The target is a UspA domain-containing protein from Liquorilactobacillus nagelii, possibly just one domain of it: MTQPYQRILFATDQSENNITALERTAEYANKNNIQLDILYVLDPAIAGFGNTQIELSSESLYHLEEKSIGQLEIIKRRLIISGSSIYQVHVHLRIGDPRIIVAQEFPTEYQNDLIVLSSSRKNHLQRFFTGSVSSYVIKNAQADVVVMH

The starting binder is a nanobody (VHH): DVQLVESGGGLVQPGGSLRLSCAYSGSTDKFFSLDWYRQAPGKERELVAGILRDFLIDADSTNYADSVKGRFTISRDSAKNTVYLQMNSLKPEDTAVYYCNAKKRPGRDTEDYWGQGTQVTVSS

Computed backbone of the complex, before any changes:
């Protein structure tokens, strides 16, 4: 790649391990005057009760949406306190399949030319970015993809 | 339509105190954050203090920039639709235009609303 990036997409699972990678990405974006979109994808199939995939009611989904965007705003505040520009850092919530949204739908809408994923090696139930999401994004995104460790 | 009006700025000596007020009106019942920012000449606007709804504990949380912790206190009077910034032990470095910011209920993207600002000058 010989062209500077203009707009980075960071797909987050909102875990603490993701925060370190996000902070590094935000620092890079700030130093280079790059727009940063921080995206959390709420997958209703994974948010179902127990091991059963249950479609959430409209009311339950609404509350989960509010919680999710509130947590994203906390992340944005952390970045702003650390020196990021309020005009360059944006947070987003989407509902649906993270593979399709991160690889195709969101970057088409926002024209992101770099997608950053964070790989977690910890064995936690919060492994939102499974190998299948990362593999799908690498195979199917038109933007450049970076996986941070 | 949301409106924010700041007041309480002025000239104060180092070590002094000021209390800023931000009166908010309009469709205000769905704010999830109310914040104070400041912008010094030649610098970017920066977060000073904020109140954010924490949905995990069903309560509001407060946040402060490191440069003002222990000196500034943010508070809210919901009955008066006003957020306050109590500024104690003021330093020349606190000289800036102070802005009130509100964010309404999150959807896909955040909606930001800004006041016109109030000048704070800390000088001998």
């Amino acid at each position: 790649m010989t062209q500077p990036y203009q707009r980075i997409l960071f797909a987050t699972d909102q875990s603490e391990n993701n925060i370190t990678a996000l902070e590094r990405t935000a620092e890079y974006a700030n130093k280079n005057n790059i727009q940063l979109d921080i995206l959390y994808v709420l997958d209703p199939a994974i948010a179902g009760f127990g091991n059963t995939q249950i479609e959430l009611s409209s009311e339950s989904l609404y509350h989960l949406e509010e919680k999710s965007i509130g947590q994203l705003e906390i992340i944005k505040r952390r970045l702003i306190i650390s020196g990021s520009s309020i005009y360059q850092v944006h947070v987003h919530l989407r509902i649906g399949d993270p593979r399709i949204i991160v690889a195709q739908e969101f970057p088409t809408e926002y024209q992101n030319d770099l997608i950053v994923l964070s790989s977690s090696r910890k064995n936690h139930l919060q492994r939102f970015f499974t190998g299948s999401v990362s593999s799908y994004v690498i195979k199917n995104a038109q933007a450049d993809v970076v996986v941070m460790h | 339509d949301v409106q924010l009006v700041e007041s309480g700025g002025g000239l104060v000596q180092p070590g002094g105190s000021l209390r800023l007020s931000c009166a908010y009106s309009g469709s205000t019942d769905k704010f999830f954050s109310l914040d104070w920012y400041r912008q010094a000449p030649g610098k970017e606007r920066e977060l000073v203090a904020g109140i954010l709804r924490d949905f995990l504990i069903d309560a509001d949380s407060t946040n402060y920039a490191d440069s003002v912790k222990g000196r500034f206190t943010i508070s809210r009077d919901s009955a008066k639709n006003t957020v306050y910034l109590q500024m104690n032990s003021l330093k020349p470095e606190d000289t800036a235009v102070y802005y009130c910011n509100a964010k309404k209920r999150p959807g896909r993207d955040t909606e930001d609303y800004w006041g016109q600002g109030t000048q704070v000058t800390v000088s001998s």

The site follows a helical surface of the target from E66 through E73 and R77 to I81, with I86 on a loop and R94 on a strand. Numbering is sequential along each chain, not by an antibody scheme. Every structure and every effect on binding here is computed, with no experiment behind it. Each round makes substitutions in the parent sequence, the best binder so far.

What does R105F do in CDR3, where the arginine forms a salt bridge with target E66?

Result: It is predicted to be helpful and enters the parent sequence. F105 lies against target E65, I69 and L93, and covering this partly nonpolar patch probably outweighs an exposed salt bridge.

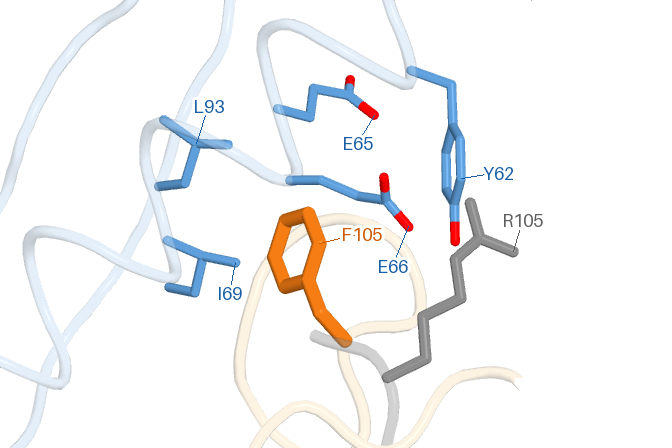
R105F is shown with the old side chain gray, the new one orange, and target Y62, E65, E66, I69 and L93 blue. In every panel, a dashed line is a polar contact in that particular model; a bond that most other predictions lack is treated as absent in the text.

T110 in CDR3 rests on target I69. How does T110S fare?

Result: It is expected to hurt, so T110 stays. Serine only grazes target E73 and V91, suggesting that threonine's methyl group supplies useful packing.

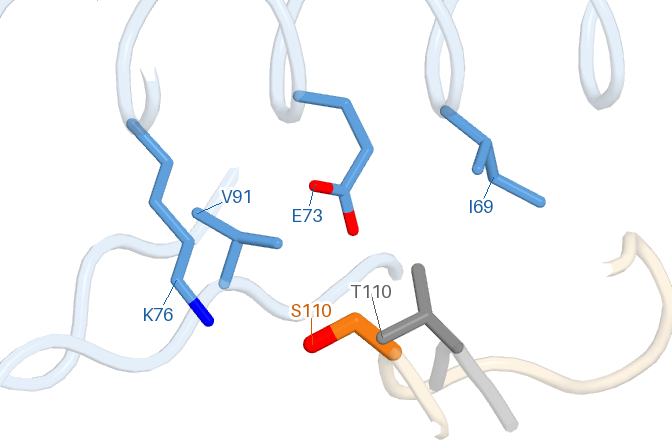
T110S appears beside target I69, E73, K76 and V91.

Binder K30 hydrogen-bonds to target Y62, D35 forms a salt bridge with target R77, and F55 contacts target E66 and K67. What follows from K30L+D35F+F55R?

Result: The combination is predicted to be very harmful and is dropped. The binder cannot be placed reliably, and no single substitution can be blamed from this round.

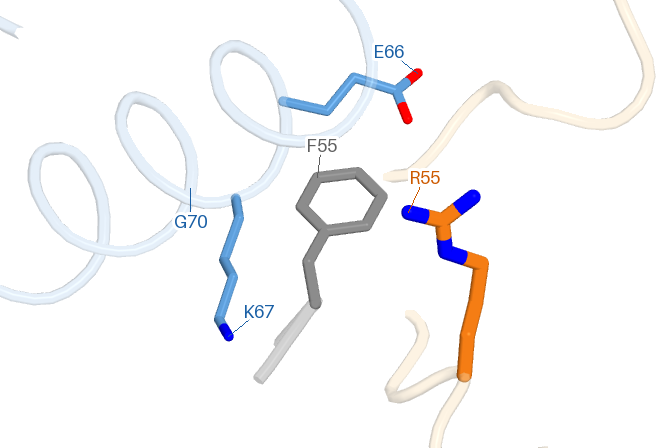
F55R is overlaid on the parent's pose near target E66, K67 and G70.

What about D35L alone, replacing the CDR1 partner of target R77?

Result: This is expected to hurt badly, and D35 remains. No dependable complex emerges, plausibly because leucine leaves the arginine's charge without a partner.

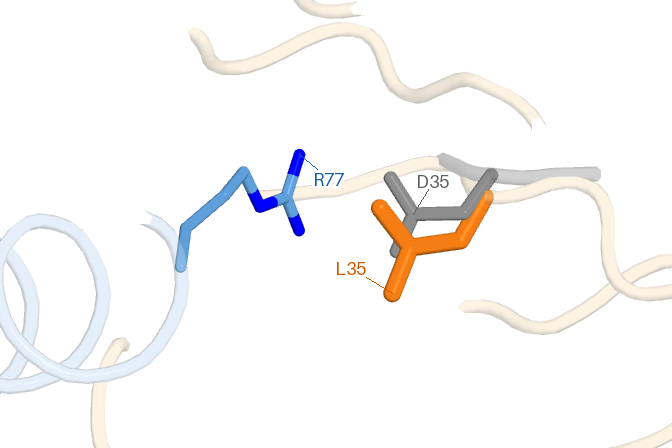
D35L is overlaid on the parent's pose beside target R77.

K103 in CDR3 lies against target E73. What does K103Y bring?

Result: It is predicted to be very harmful and is discarded. The binding geometry becomes uncertain. The ring may be too bulky, or the acidic E73 may favor a positive neighbor.

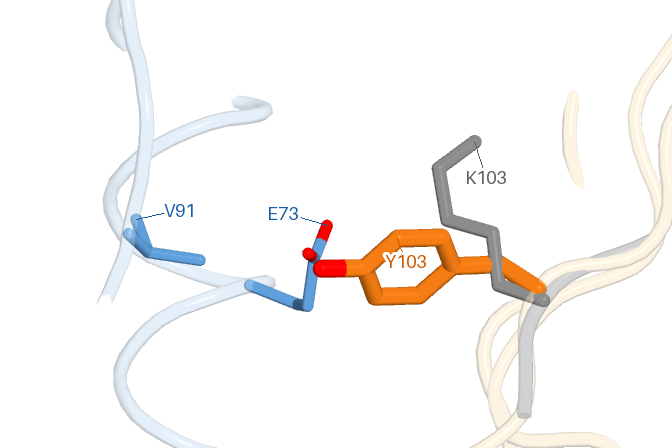
K103Y is overlaid on the parent's pose near target E73 and V91.

How does F105L compare with the phenylalanine covering target E65, I69 and L93?

Result: Leucine is expected to hurt, so F105 is retained. L105 touches target E66 and I69 but loses E65 and L93, so the broader ring seems to fill this patch better.

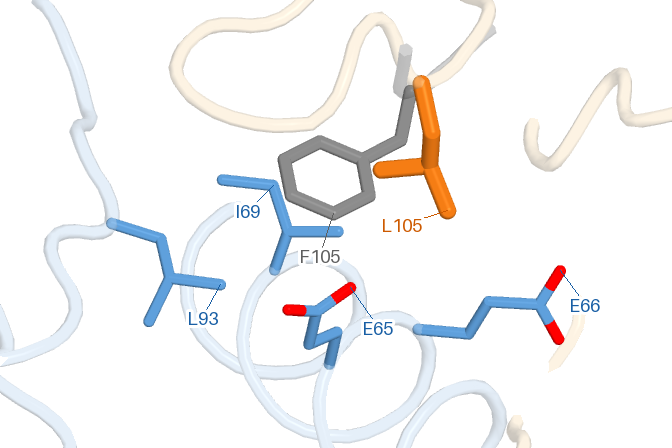
F105L is drawn with target E65, E66, I69 and L93.

What happens when D35R reverses the charge paired with target R77?

Result: The reversal is predicted to be very harmful and is set aside. The model offers no trustworthy placement; repulsion and crowding between the two arginines are likely causes.

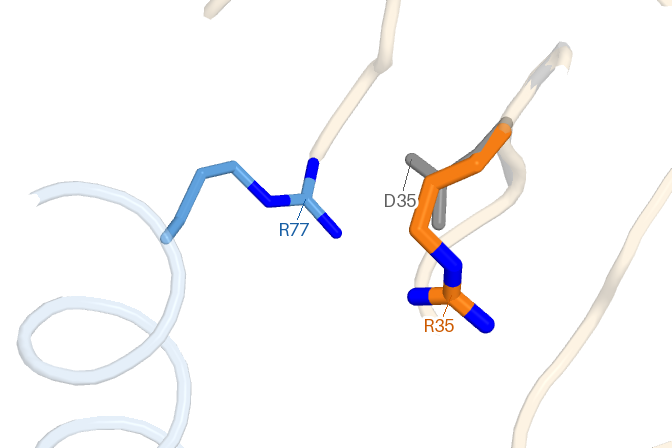
D35R is overlaid on the parent's pose next to target R77.

F55 in CDR2 leans on target E66 and K67. What is the effect of F55L?

Result: It is predicted to be harmless but no gain, leaving the parent sequence unchanged. L55 keeps the E66 contact and binder F32 gains one with target I69. The ring at 55 appears dispensable.

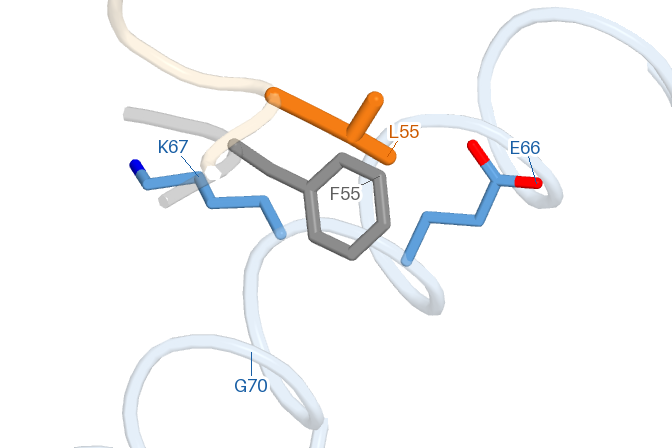
F55L appears with target E66, K67 and G70.

What if D35E lengthens the acid that pairs with target R77?

Result: This is expected to make little difference, and D35 stays. Glutamate keeps the salt bridge and presses against R77, but also approaches the negative target E73. Added packing and repulsion may cancel.

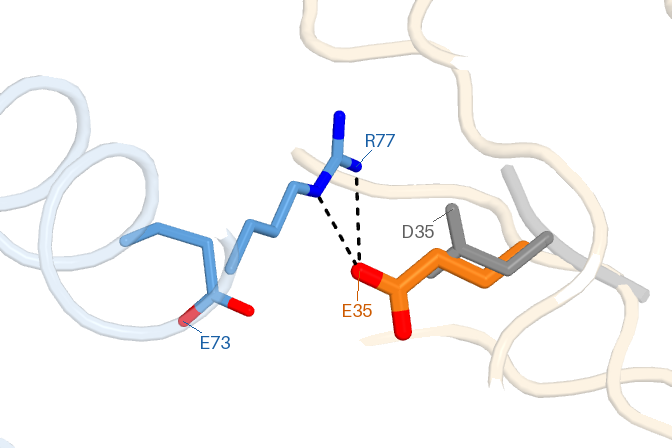
D35E is shown with target E73 and R77.

In CDR2, G50 brushes target R77 and L56 brushes target K67 and Q71. In CDR3, D109 makes a hydrogen bond to target H92 and a salt bridge to target R94. How does G50S+L56V+D109M turn out?

Result: The set is expected to hurt greatly and is not kept. Without a reliable complex, contacts cannot explain the loss or divide it among the substitutions.

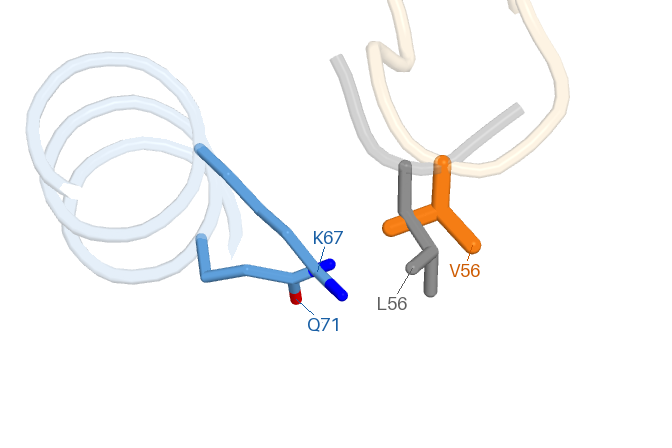
L56V is drawn near target K67 and Q71.

What does F55I do where the ring meets target E66 and K67?

Result: It is predicted to be harmless, with no advantage, so F55 remains. Like leucine, isoleucine holds on to E66, again suggesting that a smaller nonpolar group suffices.

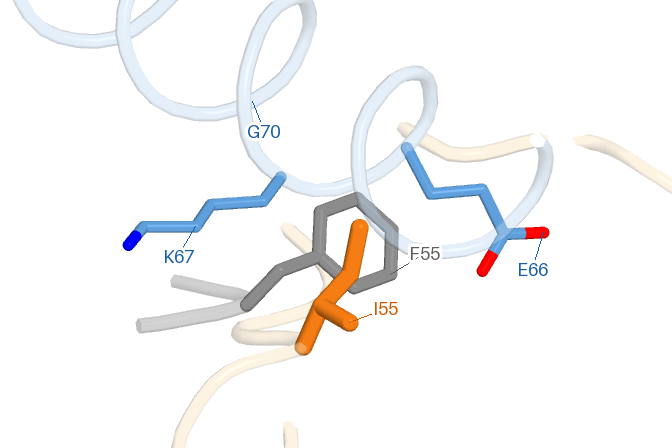
F55I appears beside target E66, K67 and G70.

Binder F32 in CDR1 contacts target E73, G50 skims target R77, and F105 covers target E65, I69 and L93. What comes of F32H+G50Q+F105K?

Result: Together they are predicted to be very harmful, and the parent sequence stands. No credible pose is found. Lost nonpolar packing or crowding at 50 could contribute, but neither is isolated.

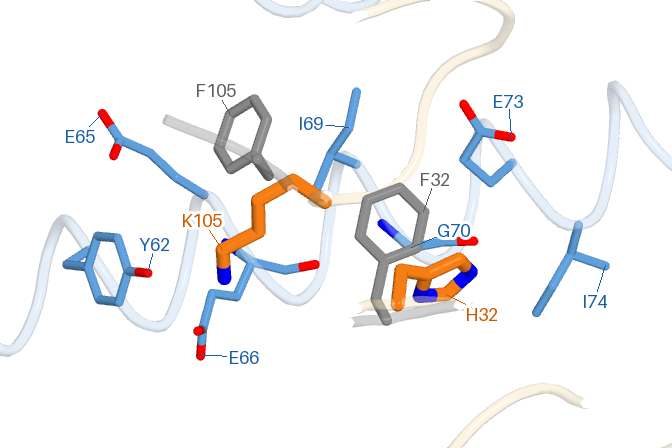
F105K and F32H are overlaid on the parent's pose near target Y62, E65, E66, I69 and E73.

How does D35N, an amide in place of the acid facing target R77, perform?

Result: It is expected to hurt and is rejected. N35 hydrogen-bonds to R77 but cannot form a salt bridge. It fares better than leucine or arginine and worse than either acid, suggesting that polarity only partly replaces negative charge.

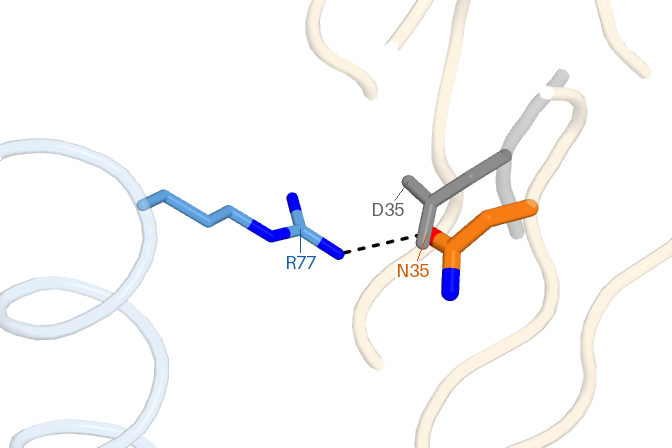
D35N is shown beside target R77.

S33 in CDR1 makes only glancing contact with target R77. What does S33Q change?

Result: Glutamine is predicted to be harmful, so serine stays. Q33 does settle against R77, while binder L52 loses contact with target E73 and binder T110 gains a hydrogen bond to it. These contacts do not clearly explain the decline.

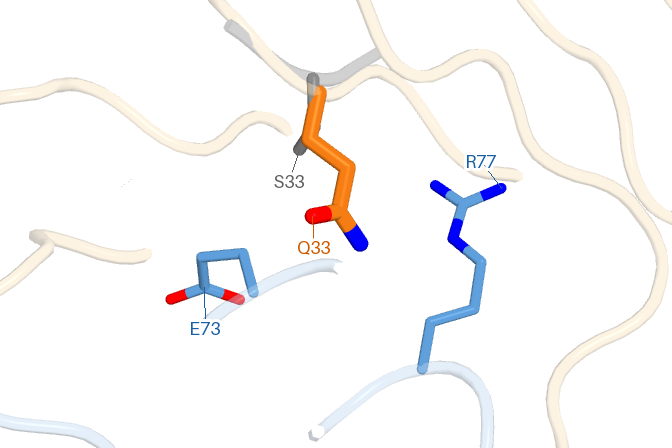
S33Q is drawn with target E73 and R77.

L52 in CDR2 sits against target E73, I74 and R77. What about its isomer, through L52I?

Result: The substitution is expected to help and joins R105F in the parent sequence. I52 touches the same residues, and binder T110 gains a hydrogen bond to target E73. That bond also appears in poorer variants, so a better fit of isoleucine's branching may be the explanation.

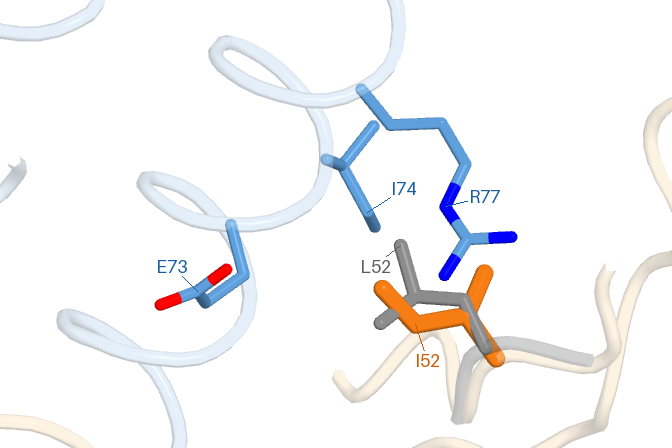
L52I appears with target E73, I74 and R77.

T110 now contacts target I69 and E73 and hydrogen-bonds to the latter. How does T110S fare in this setting?

Result: Here it is predicted to be very harmful, and T110 is kept. Serine preserves the hydrogen bond but loses the packing, and binder I52 loses its contact with target E73. Again the methyl group seems to matter.

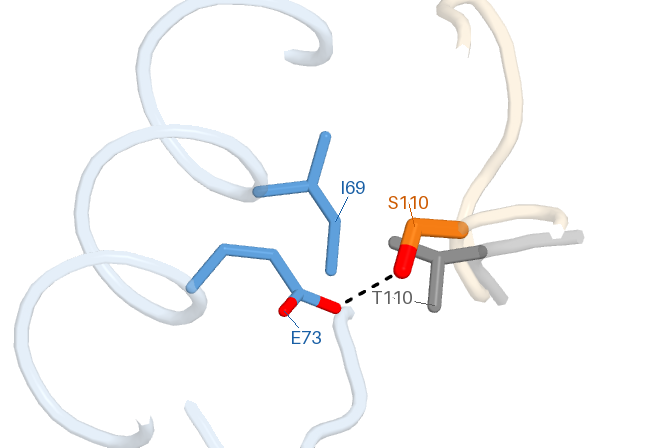
T110S is shown near target I69 and E73.

Binder F32 contacts target E73. Binder R108 lies against the like-charged target R94 and forms a salt bridge with target E109, while binder D109 bonds to target H92 and R94. What does F32L+R108L+D109R do?

Result: The trio is predicted to be helpful and is carried forward. L32 only grazes target I69, L108 has no lasting target contact, and R109 sits near the positive target R94. These contacts do not account for the gain, and no one substitution can take the credit.

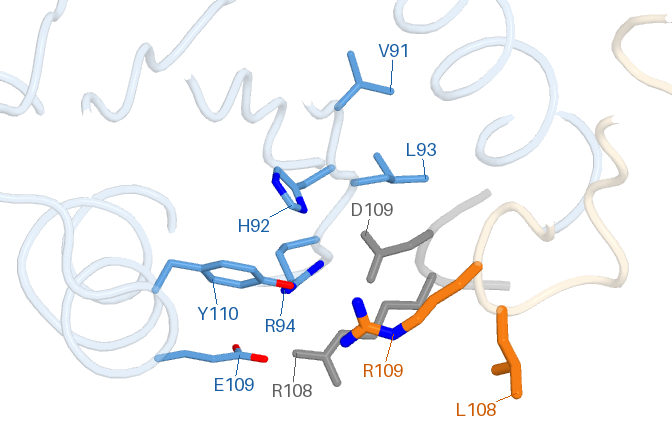
D109R and R108L are drawn with target H92, R94, E109 and Y110.

F55 now rests on target E66, K67 and G70. What happens with F55P?

Result: Proline is predicted to be harmless but no better, so it is not adopted. P55 meets target K67, G70 and Q71, while binder L47 loses target I81. The position seems to accept several nonpolar shapes.

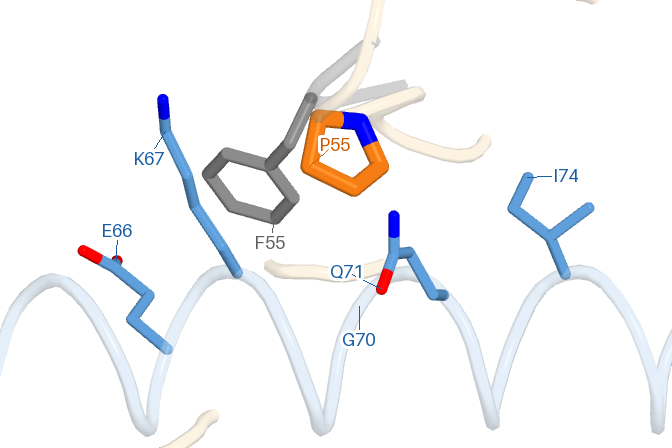
F55P appears beside target E66, K67, G70, Q71 and I74.

The best design overall carries F32L+L52I+R105F+R108L+D109R: DVQLVESGGGLVQPGGSLRLSCAYSGSTDKFLSLDWYRQAPGKERELVAGIIRDFLIDADSTNYADSVKGRFTISRDSAKNTVYLQMNSLKPEDTAVYYCNAKKFPGLRTEDYWGQGTQVTVSS

It is predicted to bind far better than the starting nanobody, with moderate confidence in the modelled interface.

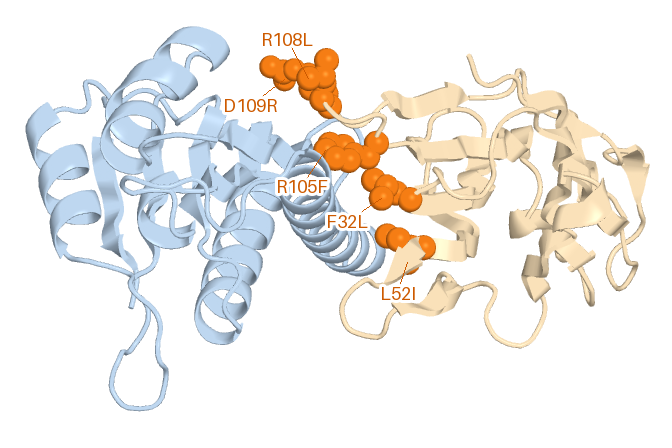
The whole final complex shows the target in pale blue, the binder in pale orange, and side chains that differ from the start as orange spheres.

For this target, the predictions favor a charged anchor combined with well-fitted nonpolar packing. Binder position 35 does best with an acid, aspartate or glutamate, opposite target R77. Phenylalanine is favored at 105 over the patch around target E65 and I69, isoleucine at 52 against target E73, I74 and R77, threonine at 110, and lysine at 103 beside target E73. The binder's framework residues Y37, E44, R45, L47 and N63 extend the modelled interface over target I81 and the S85–Y87 loop, though none is varied here.

Binder position 55 tolerates phenylalanine, leucine, isoleucine or proline, while L32, L108 and R109 are supported only as a set. The predictions argue against a neutral or positive residue at 35, leucine at 105, serine at 110, tyrosine at 103 and glutamine at 33. Both combinations that enlarge binder G50 also fare very poorly, although its own role remains untested.